Biochemist: A tyrosine in a loop marks this site on aspartate 1-decarboxylase from an unclassified Candidatus Omnitrophota bacterium.

The target sequence is MLRMMCKSKIQKARITKTKLYYEGSIGVDKKILEASNIYPNEIVQVLNLNNGSRLETYVIEEEENSGEIALYGPAARMGQVGDVIIIISRAMVEAKEVQNLKTKVVYVDDNNKIITK

The starting minibinder, 76 residues long, is NLAEKKEIRAEAEDVIENVREIIANINEGRFELKDELEFFKARLEGTYAKGDRIGAKLKKKEYRDLMKEFEEALAQ

Predicted complex (target, then binder):
Amino acid sequence: MLRMMCKSKIQKARITKTKLYYEGSIGVDKKILEASNIYPNEIVQVLNLNNGSRLETYVIEEEENSGEIALYGPAARMGQVGDVIIIISRAMVEAKEVQNLKTKVVYVDDNNKIITK
Amino acid sequence: NLAEKKEIRAEAEDVIENVREIIANINEGRFELKDELEFFKARLEGTYAKGDRIGAKLKKKEYRDLMKEFEEALAQ
Repeated sequence: MLRMMCKSKIQKARITKTKLYYEGSIGVDKKILEASNIYPNEIVQVLNLNNGSRLETYVIEEEENSGEIALYGPAARMGQVGDVIIIISRAMVEAKEVQNLKTKVVYVDDNNKIITK
Repeated sequence: NLAEKKEIRAEAEDVIENVREIIANINEGRFELKDELEFFKARLEGTYAKGDRIGAKLKKKEYRDLMKEFEEALAQ
């Protein structure tokens, strides 16, 4: 039996750009994607703390260390520059492997730079 | 407070850029985008109202010029 599990989460990133006339996606700084184990074209959930919206879309890469988090196409209607979001990546996991799953949580500062411990 | 003003200025620049791009596409014949233009116009108006409330110094000439271009695009 498979269970849908939270594989990774990007915590409280800030939207830096919206662009309505573009193919629908969410753009994420490559450094943040690598730290969160999220791949280009992966489908993620985006939760907006400022307006309560929730959307699903696929990820594209933004320049490494740019701090860019962008809403493209239809997603551009779901938030504005400065909004704080949570990005959740999910995985289907066999029930017997659930105990081995370690959810990856990535924290960023107000400039979308990864906070290291 | 300074961070809030900087953020609203960034927000305004982003919305202006979207409105300009939509207007350009309508002027090229993409008339189906008029509803999207109305949506982003309302967002721009809200951003400027918010900026006025907190004392952010947004570019008023740019806003007025864009509203004129908006009216011309919708009249097509």

What kind of evidence do we have?

Structural biologist: Structures and binding changes alike are computed, not measured at the bench. Each candidate mutates the working design, the best binder so far.

Biochemist: What about glutamate 11 to arginine? In the binder's first helix, Glu11 hydrogen-bonds to target Gln80.

Structural biologist: Predicted affinity increases greatly, and this becomes the working design. Arg11 rests against the target's Gln80, hydrogen-bonds to its Val81 backbone and forms a salt bridge with its Asp83. A long, positive side chain probably suits that acidic neighbor better.

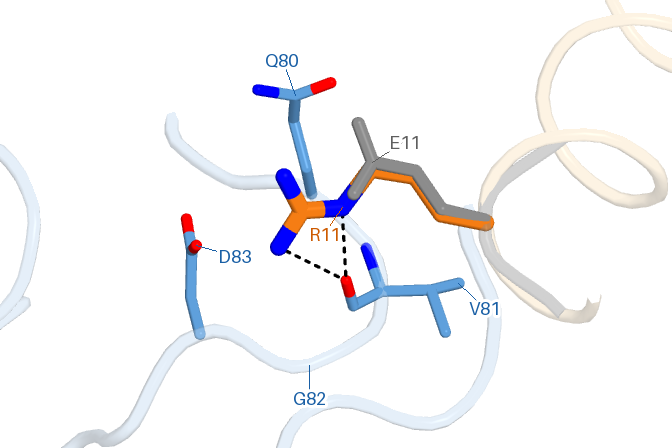
Glutamate 11 to arginine near target Gln80, Val81 and Asp83, with the old side chain gray, the new orange and target residues blue. Dashes in these pictures mark polar contacts in a single prediction; some don't hold up in repeat predictions, and the text doesn't count them.

Biochemist: And asparagine 25 to leucine, farther along that helix, where Asn25 touches target Tyr21?

Structural biologist: It outperforms in silico and is kept. Leu25 also meets the tyrosine, while binder Arg30 gains packing and a hydrogen bond there, and binder Glu21 and Ile22 lose contact with it. The aromatic ring likely prefers a nonpolar partner.

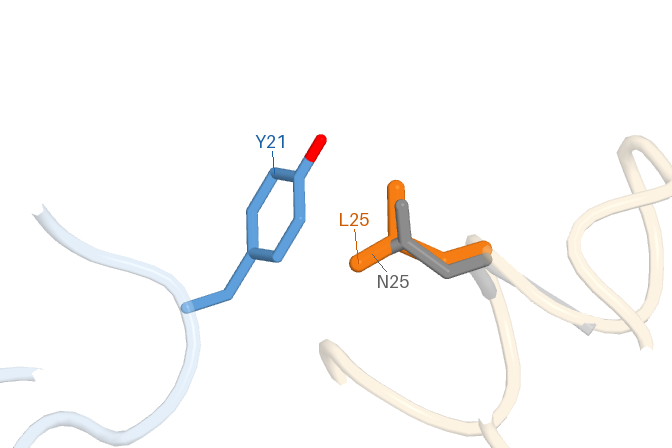
Asparagine 25 to leucine beside target Tyr21.

Biochemist: In the binder's second helix, Phe40 lies against target Leu20. What does phenylalanine 40 to lysine do?

Structural biologist: It is predicted to diminish binding sharply, so Phe40 stays. No reliable bound arrangement emerges, but burying a charge against leucine is plausibly costly.

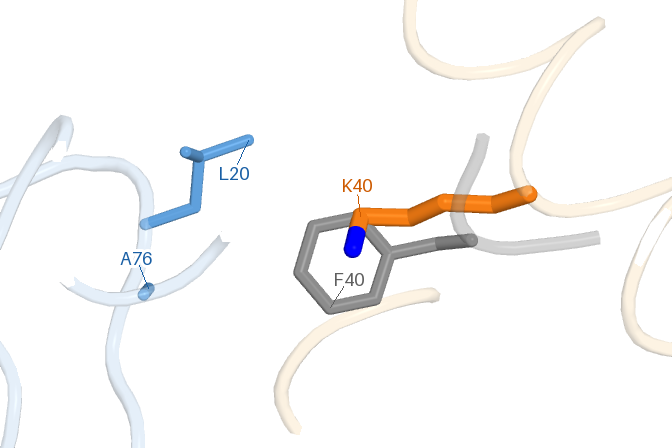
Phenylalanine 40 to lysine, overlaid on the earlier pose, with target Leu20 and Ala76.

Biochemist: What about glutamate 7 to arginine? Glu7, early in the first helix, forms a salt bridge with target Arg14 and touches target Gly82.

Structural biologist: Predicted affinity is essentially unchanged, and Glu7 remains. Arg7 packs against target Arg14, bringing like charges together. Perhaps the salt bridge contributes little, though the contacts alone don't explain this tolerance.

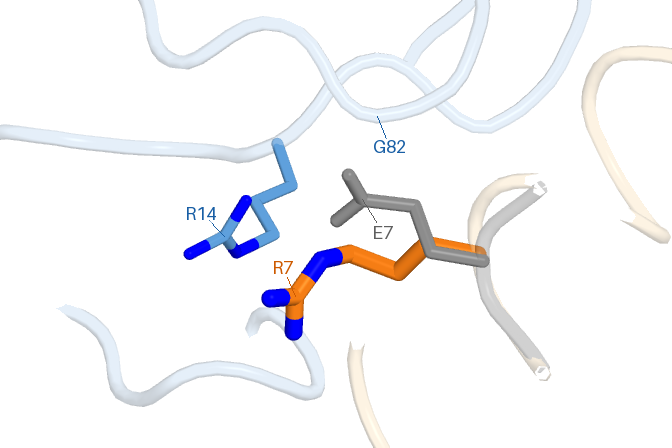
Glutamate 7 to arginine near target Arg14 and Gly82.

Biochemist: Suppose we pair arginine 30 to valine with arginine 43 to threonine? Arg30, in a binder loop, contacts target Tyr21. Arg43, in the second helix, hydrogen-bonds to the target's Gln80 and the backbone of its Ala76, Arg77 and Gly79.

Structural biologist: This candidate underperforms badly in silico, and both arginines stay. Its placement is uncertain. Lost hydrogen bonds may be responsible, but the pair doesn't separate the mutations' effects.

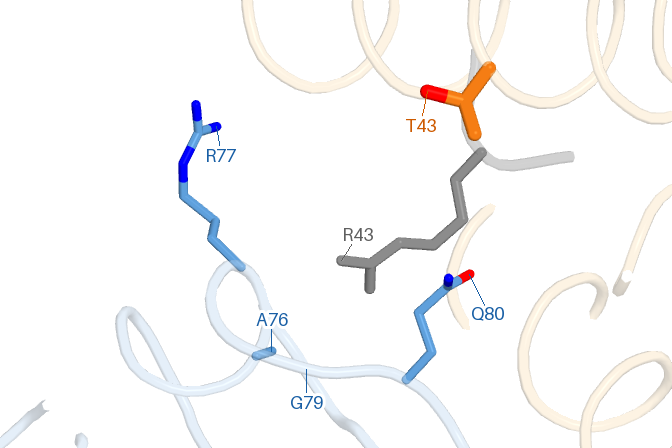
Arginine 43 to threonine, overlaid on the earlier pose, with target Ala76, Arg77, Gly79 and Gln80.

Biochemist: And aspartate 14 to asparagine? From the first helix, Asp14 touches target Lys17, Thr18 and Val81, hydrogen-bonding to the threonine's side chain and backbone.

Structural biologist: Predicted affinity decreases, so Asp14 is retained. Asn14 preserves those hydrogen bonds but loses target Lys17, and binder Arg43 loses its bond to target Gln80. Negative charge near the lysine probably helps.

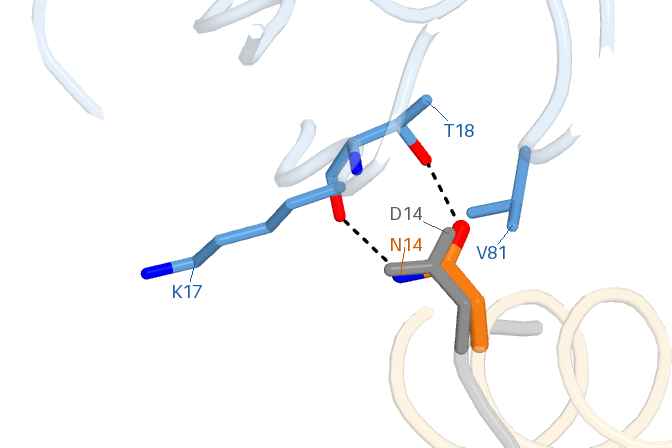
Aspartate 14 to asparagine among target Lys17, Thr18 and Val81.

Biochemist: What happens with arginine 43 to leucine alone, given Arg43's bonds to the target backbone?

Structural biologist: Predicted affinity decreases steeply, and the mutation is dropped. There is no dependable complex to inspect. Leucine's side chain cannot donate hydrogen bonds, and the earlier threonine is much shorter than arginine, suggesting this position needs both reach and donors.

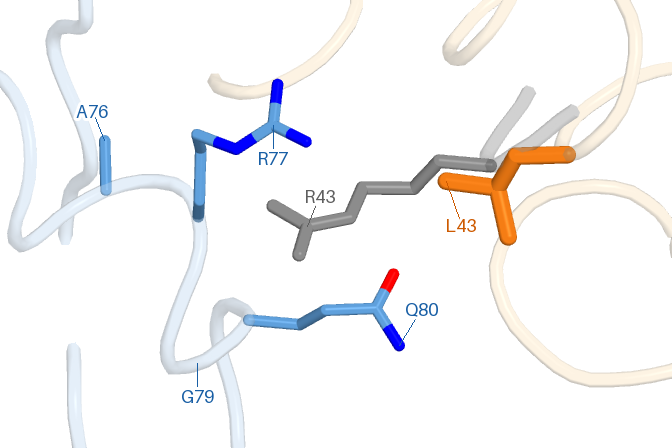
Arginine 43 to leucine, superimposed on the earlier pose, with target Ala76, Arg77, Gly79 and Gln80.

Biochemist: Binder Asn18, in the first helix, hydrogen-bonds to the side chain of target Thr18 and the backbone of target Thr18 and Leu20. How does asparagine 18 to glutamine fare?

Structural biologist: It underperforms by a wide margin in silico, so Asn18 stays. The binder cannot be placed confidently. Since the amide is preserved, the extra methylene may push it out of register with its partners.

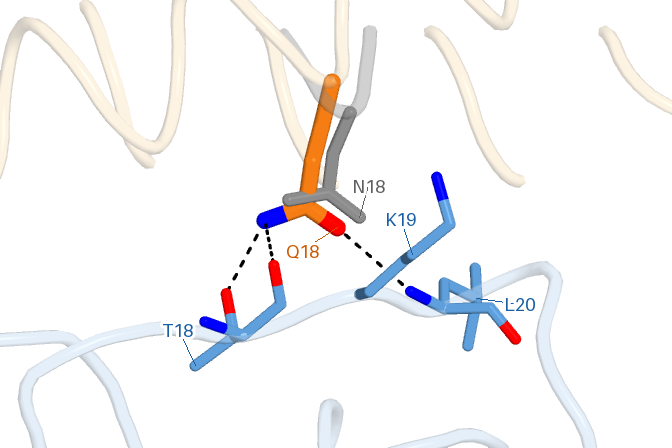
Asparagine 18 to glutamine beside target Thr18, Lys19 and Leu20.

Biochemist: What about asparagine 18 to aspartate with arginine 30 to isoleucine? The old residues bond to target Thr18, Leu20 and Tyr21.

Structural biologist: Together they are predicted to diminish binding severely, and neither is kept. The bound geometry is unresolved. Aspartate lacks asparagine's side-chain donor, and isoleucine lacks arginine's, so either could contribute.

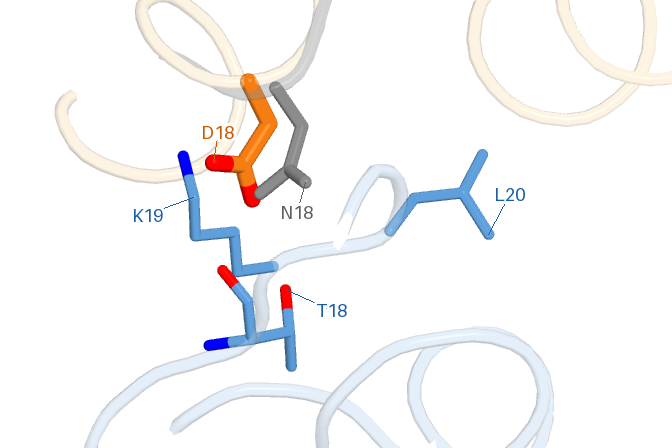
Asparagine 18 to aspartate, overlaid on the earlier pose, with target Thr18, Lys19 and Leu20.

Biochemist: And arginine 11 to isoleucine, where Arg11 engages target Gln80, Val81 and Asp83?

Structural biologist: There is a large decrease in predicted affinity, so Arg11 remains. Ile11 touches target Gln80 and Val81 but makes neither the salt bridge nor the backbone bond. Binder Glu7 also loses its contacts, and binder Arg43 its bond to target Gln80. Packing alone seems insufficient here.

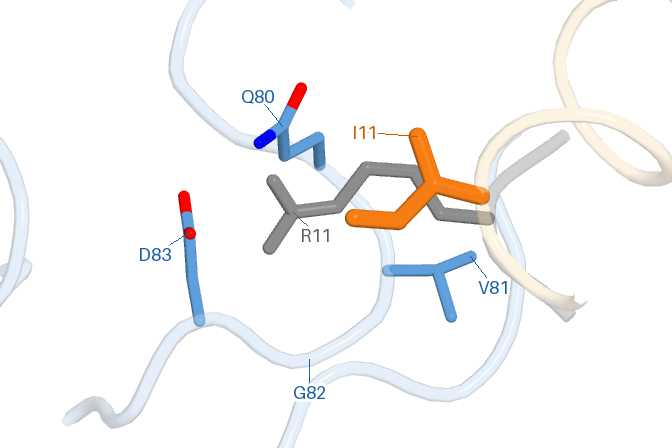
Arginine 11 to isoleucine near target Gln80, Val81 and Asp83.

Biochemist: How about glutamate 36 to aspartate plus phenylalanine 70 to isoleucine? Glu36, in the second helix, touches target Leu20 and forms a salt bridge with target Arg77. Phe70, in the third, has no consistent target contact.

Structural biologist: The pair is predicted to boost binding, and both enter the working design. Asp36 keeps the same partners, Ile70 stays off the interface, and binder Arg30 loses its packing against target Tyr21. These contacts don't explain the gain, and neither mutation can be credited alone.

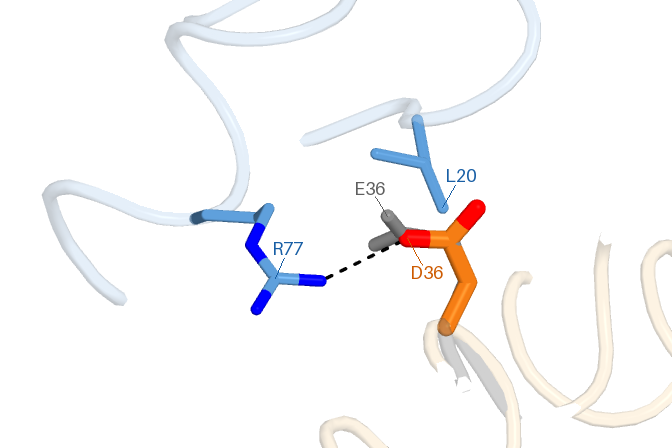
Glutamate 36 to aspartate with target Leu20 and Arg77.

Biochemist: What does aspartate 14 to alanine do, given Asp14's contacts with target Lys17, Thr18 and Val81?

Structural biologist: It underperforms in silico and is set aside. Ala14 only grazes target Thr18 and Val81. Binder Asn18 and Arg30 each lose a hydrogen bond, although binder Glu21, Ile22 and Leu33 gain contact with target Tyr21. That packing apparently cannot replace the polar interactions.

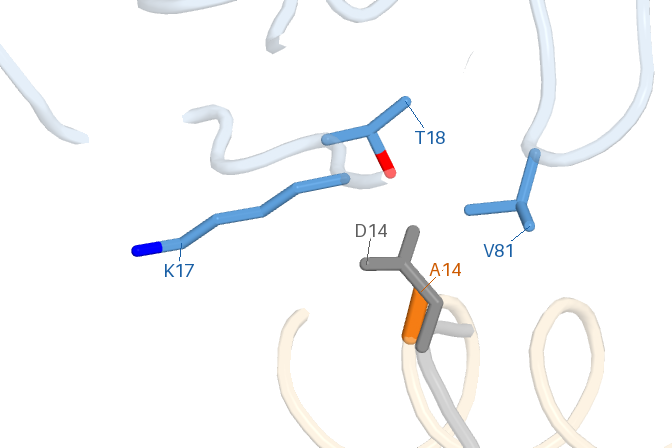
Aspartate 14 to alanine among target Lys17, Thr18 and Val81.

Biochemist: And aspartate 35 to leucine? Asp35, in the second helix, just brushes target Arg77.

Structural biologist: Predicted affinity holds about level, and Asp35 stays. Leu35 makes no lasting target contact, so the position is probably peripheral.

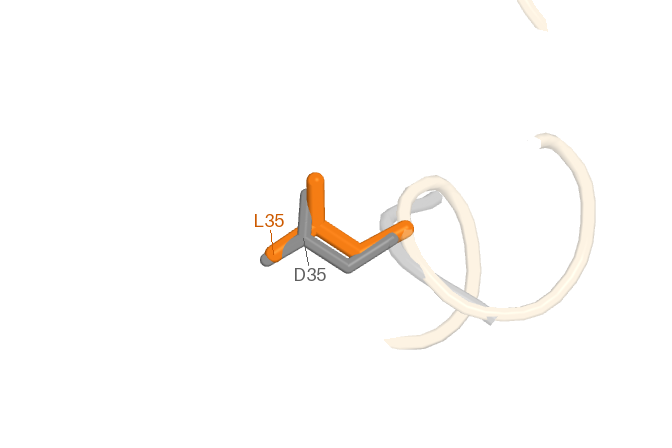
Aspartate 35 to leucine, with no target residue near enough to draw.

Biochemist: What about asparagine 18 to phenylalanine, where Asn18 bonds to target Thr18 and Leu20?

Structural biologist: It is predicted to diminish binding greatly and is not adopted. No trustworthy pose results. A bulky ring without hydrogen-bonding groups presumably fits poorly where even glutamine is disfavored.

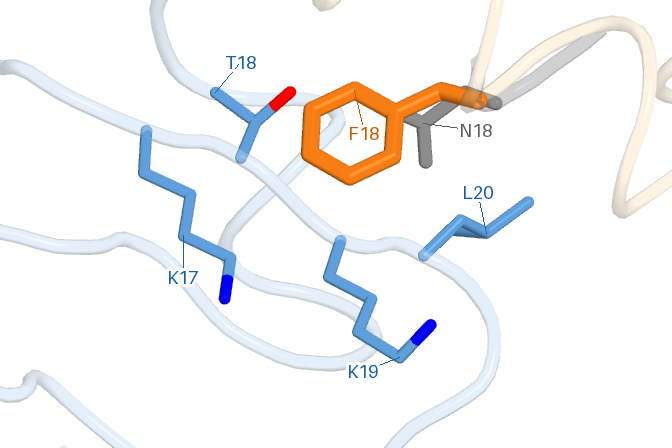
Asparagine 18 to phenylalanine, superimposed on the earlier pose, with target Lys17 through Leu20.

Biochemist: And arginine 11 to serine with aspartate 14 to glutamine? The old residues' partners include target Asp83 and Thr18, respectively.

Structural biologist: This candidate heavily underperforms in silico, leaving the working design intact. Its contacts cannot be read reliably. Serine likely forfeits the salt bridge, while glutamine adds length and removes charge, but their shares are unknown.

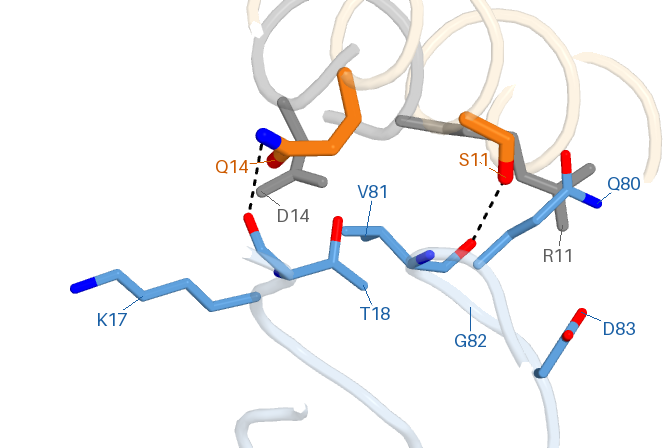
Arginine 11 to serine and aspartate 14 to glutamine near target Lys17, Thr18, Val81 and Asp83.

Biochemist: What about leucine 25 to phenylalanine with phenylalanine 40 to leucine? Leu25 sits against target Tyr21, and Phe40 against target Leu20.

Structural biologist: Predicted affinity increases, and both are kept. Each position retains its partner, while binder Ile22 shifts from target Leu20 to target Tyr21, joined there by binder Leu33. The swap may improve the nonpolar fit, though neither mutation is isolated.

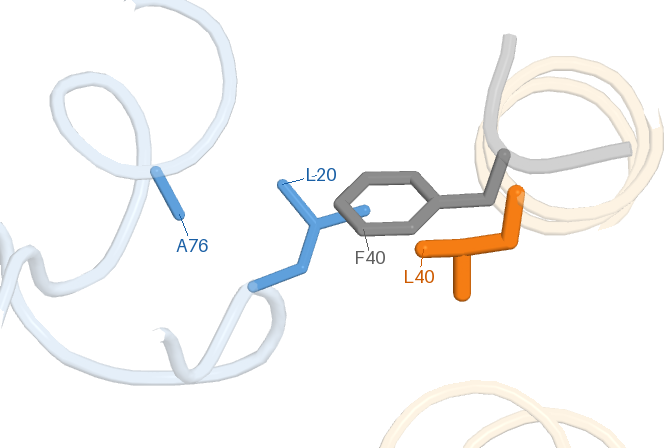
Phenylalanine 40 to leucine beside target Leu20 and Ala76.

Biochemist: Which design is best overall?

Structural biologist: That last candidate, which far outperforms the start in silico. It carries Arg11, Phe25, Asp36, Leu40 and Ile70, and its modelled interface is confident.

Its sequence is NLAEKKEIRARAEDVIENVREIIAFINEGRFELKDDLEFLKARLEGTYAKGDRIGAKLKKKEYRDLMKEIEEALAQ

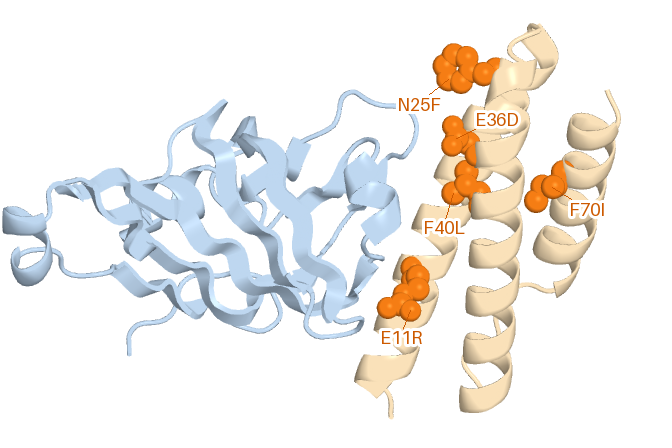
The final complex, with the target pale blue, the binder pale orange and side chains that differ from the start as orange spheres.

Biochemist: So what does this target want from a binder?

Structural biologist: The predictions favor precise polar contacts beside a nonpolar patch. On the binder, that means Arg11 reaching target Asp83, short Asp14 and Asn18 bonding to the loop around target Thr18, and Arg43 bonding to the backbone of target Ala76 and Gly79. They also favor hydrophobic side chains at binder positions 25 and 40, against target Tyr21 and Leu20, with phenylalanine and leucine, respectively, the best pairing tried. Either acidic residue at binder position 36 pairs with target Arg77, while binder positions 7 and 35 look tolerant. Avoid lysine at 40, larger residues at 18, removing the charge at 14, and trading the arginines at 11 or 43 for shorter, uncharged side chains.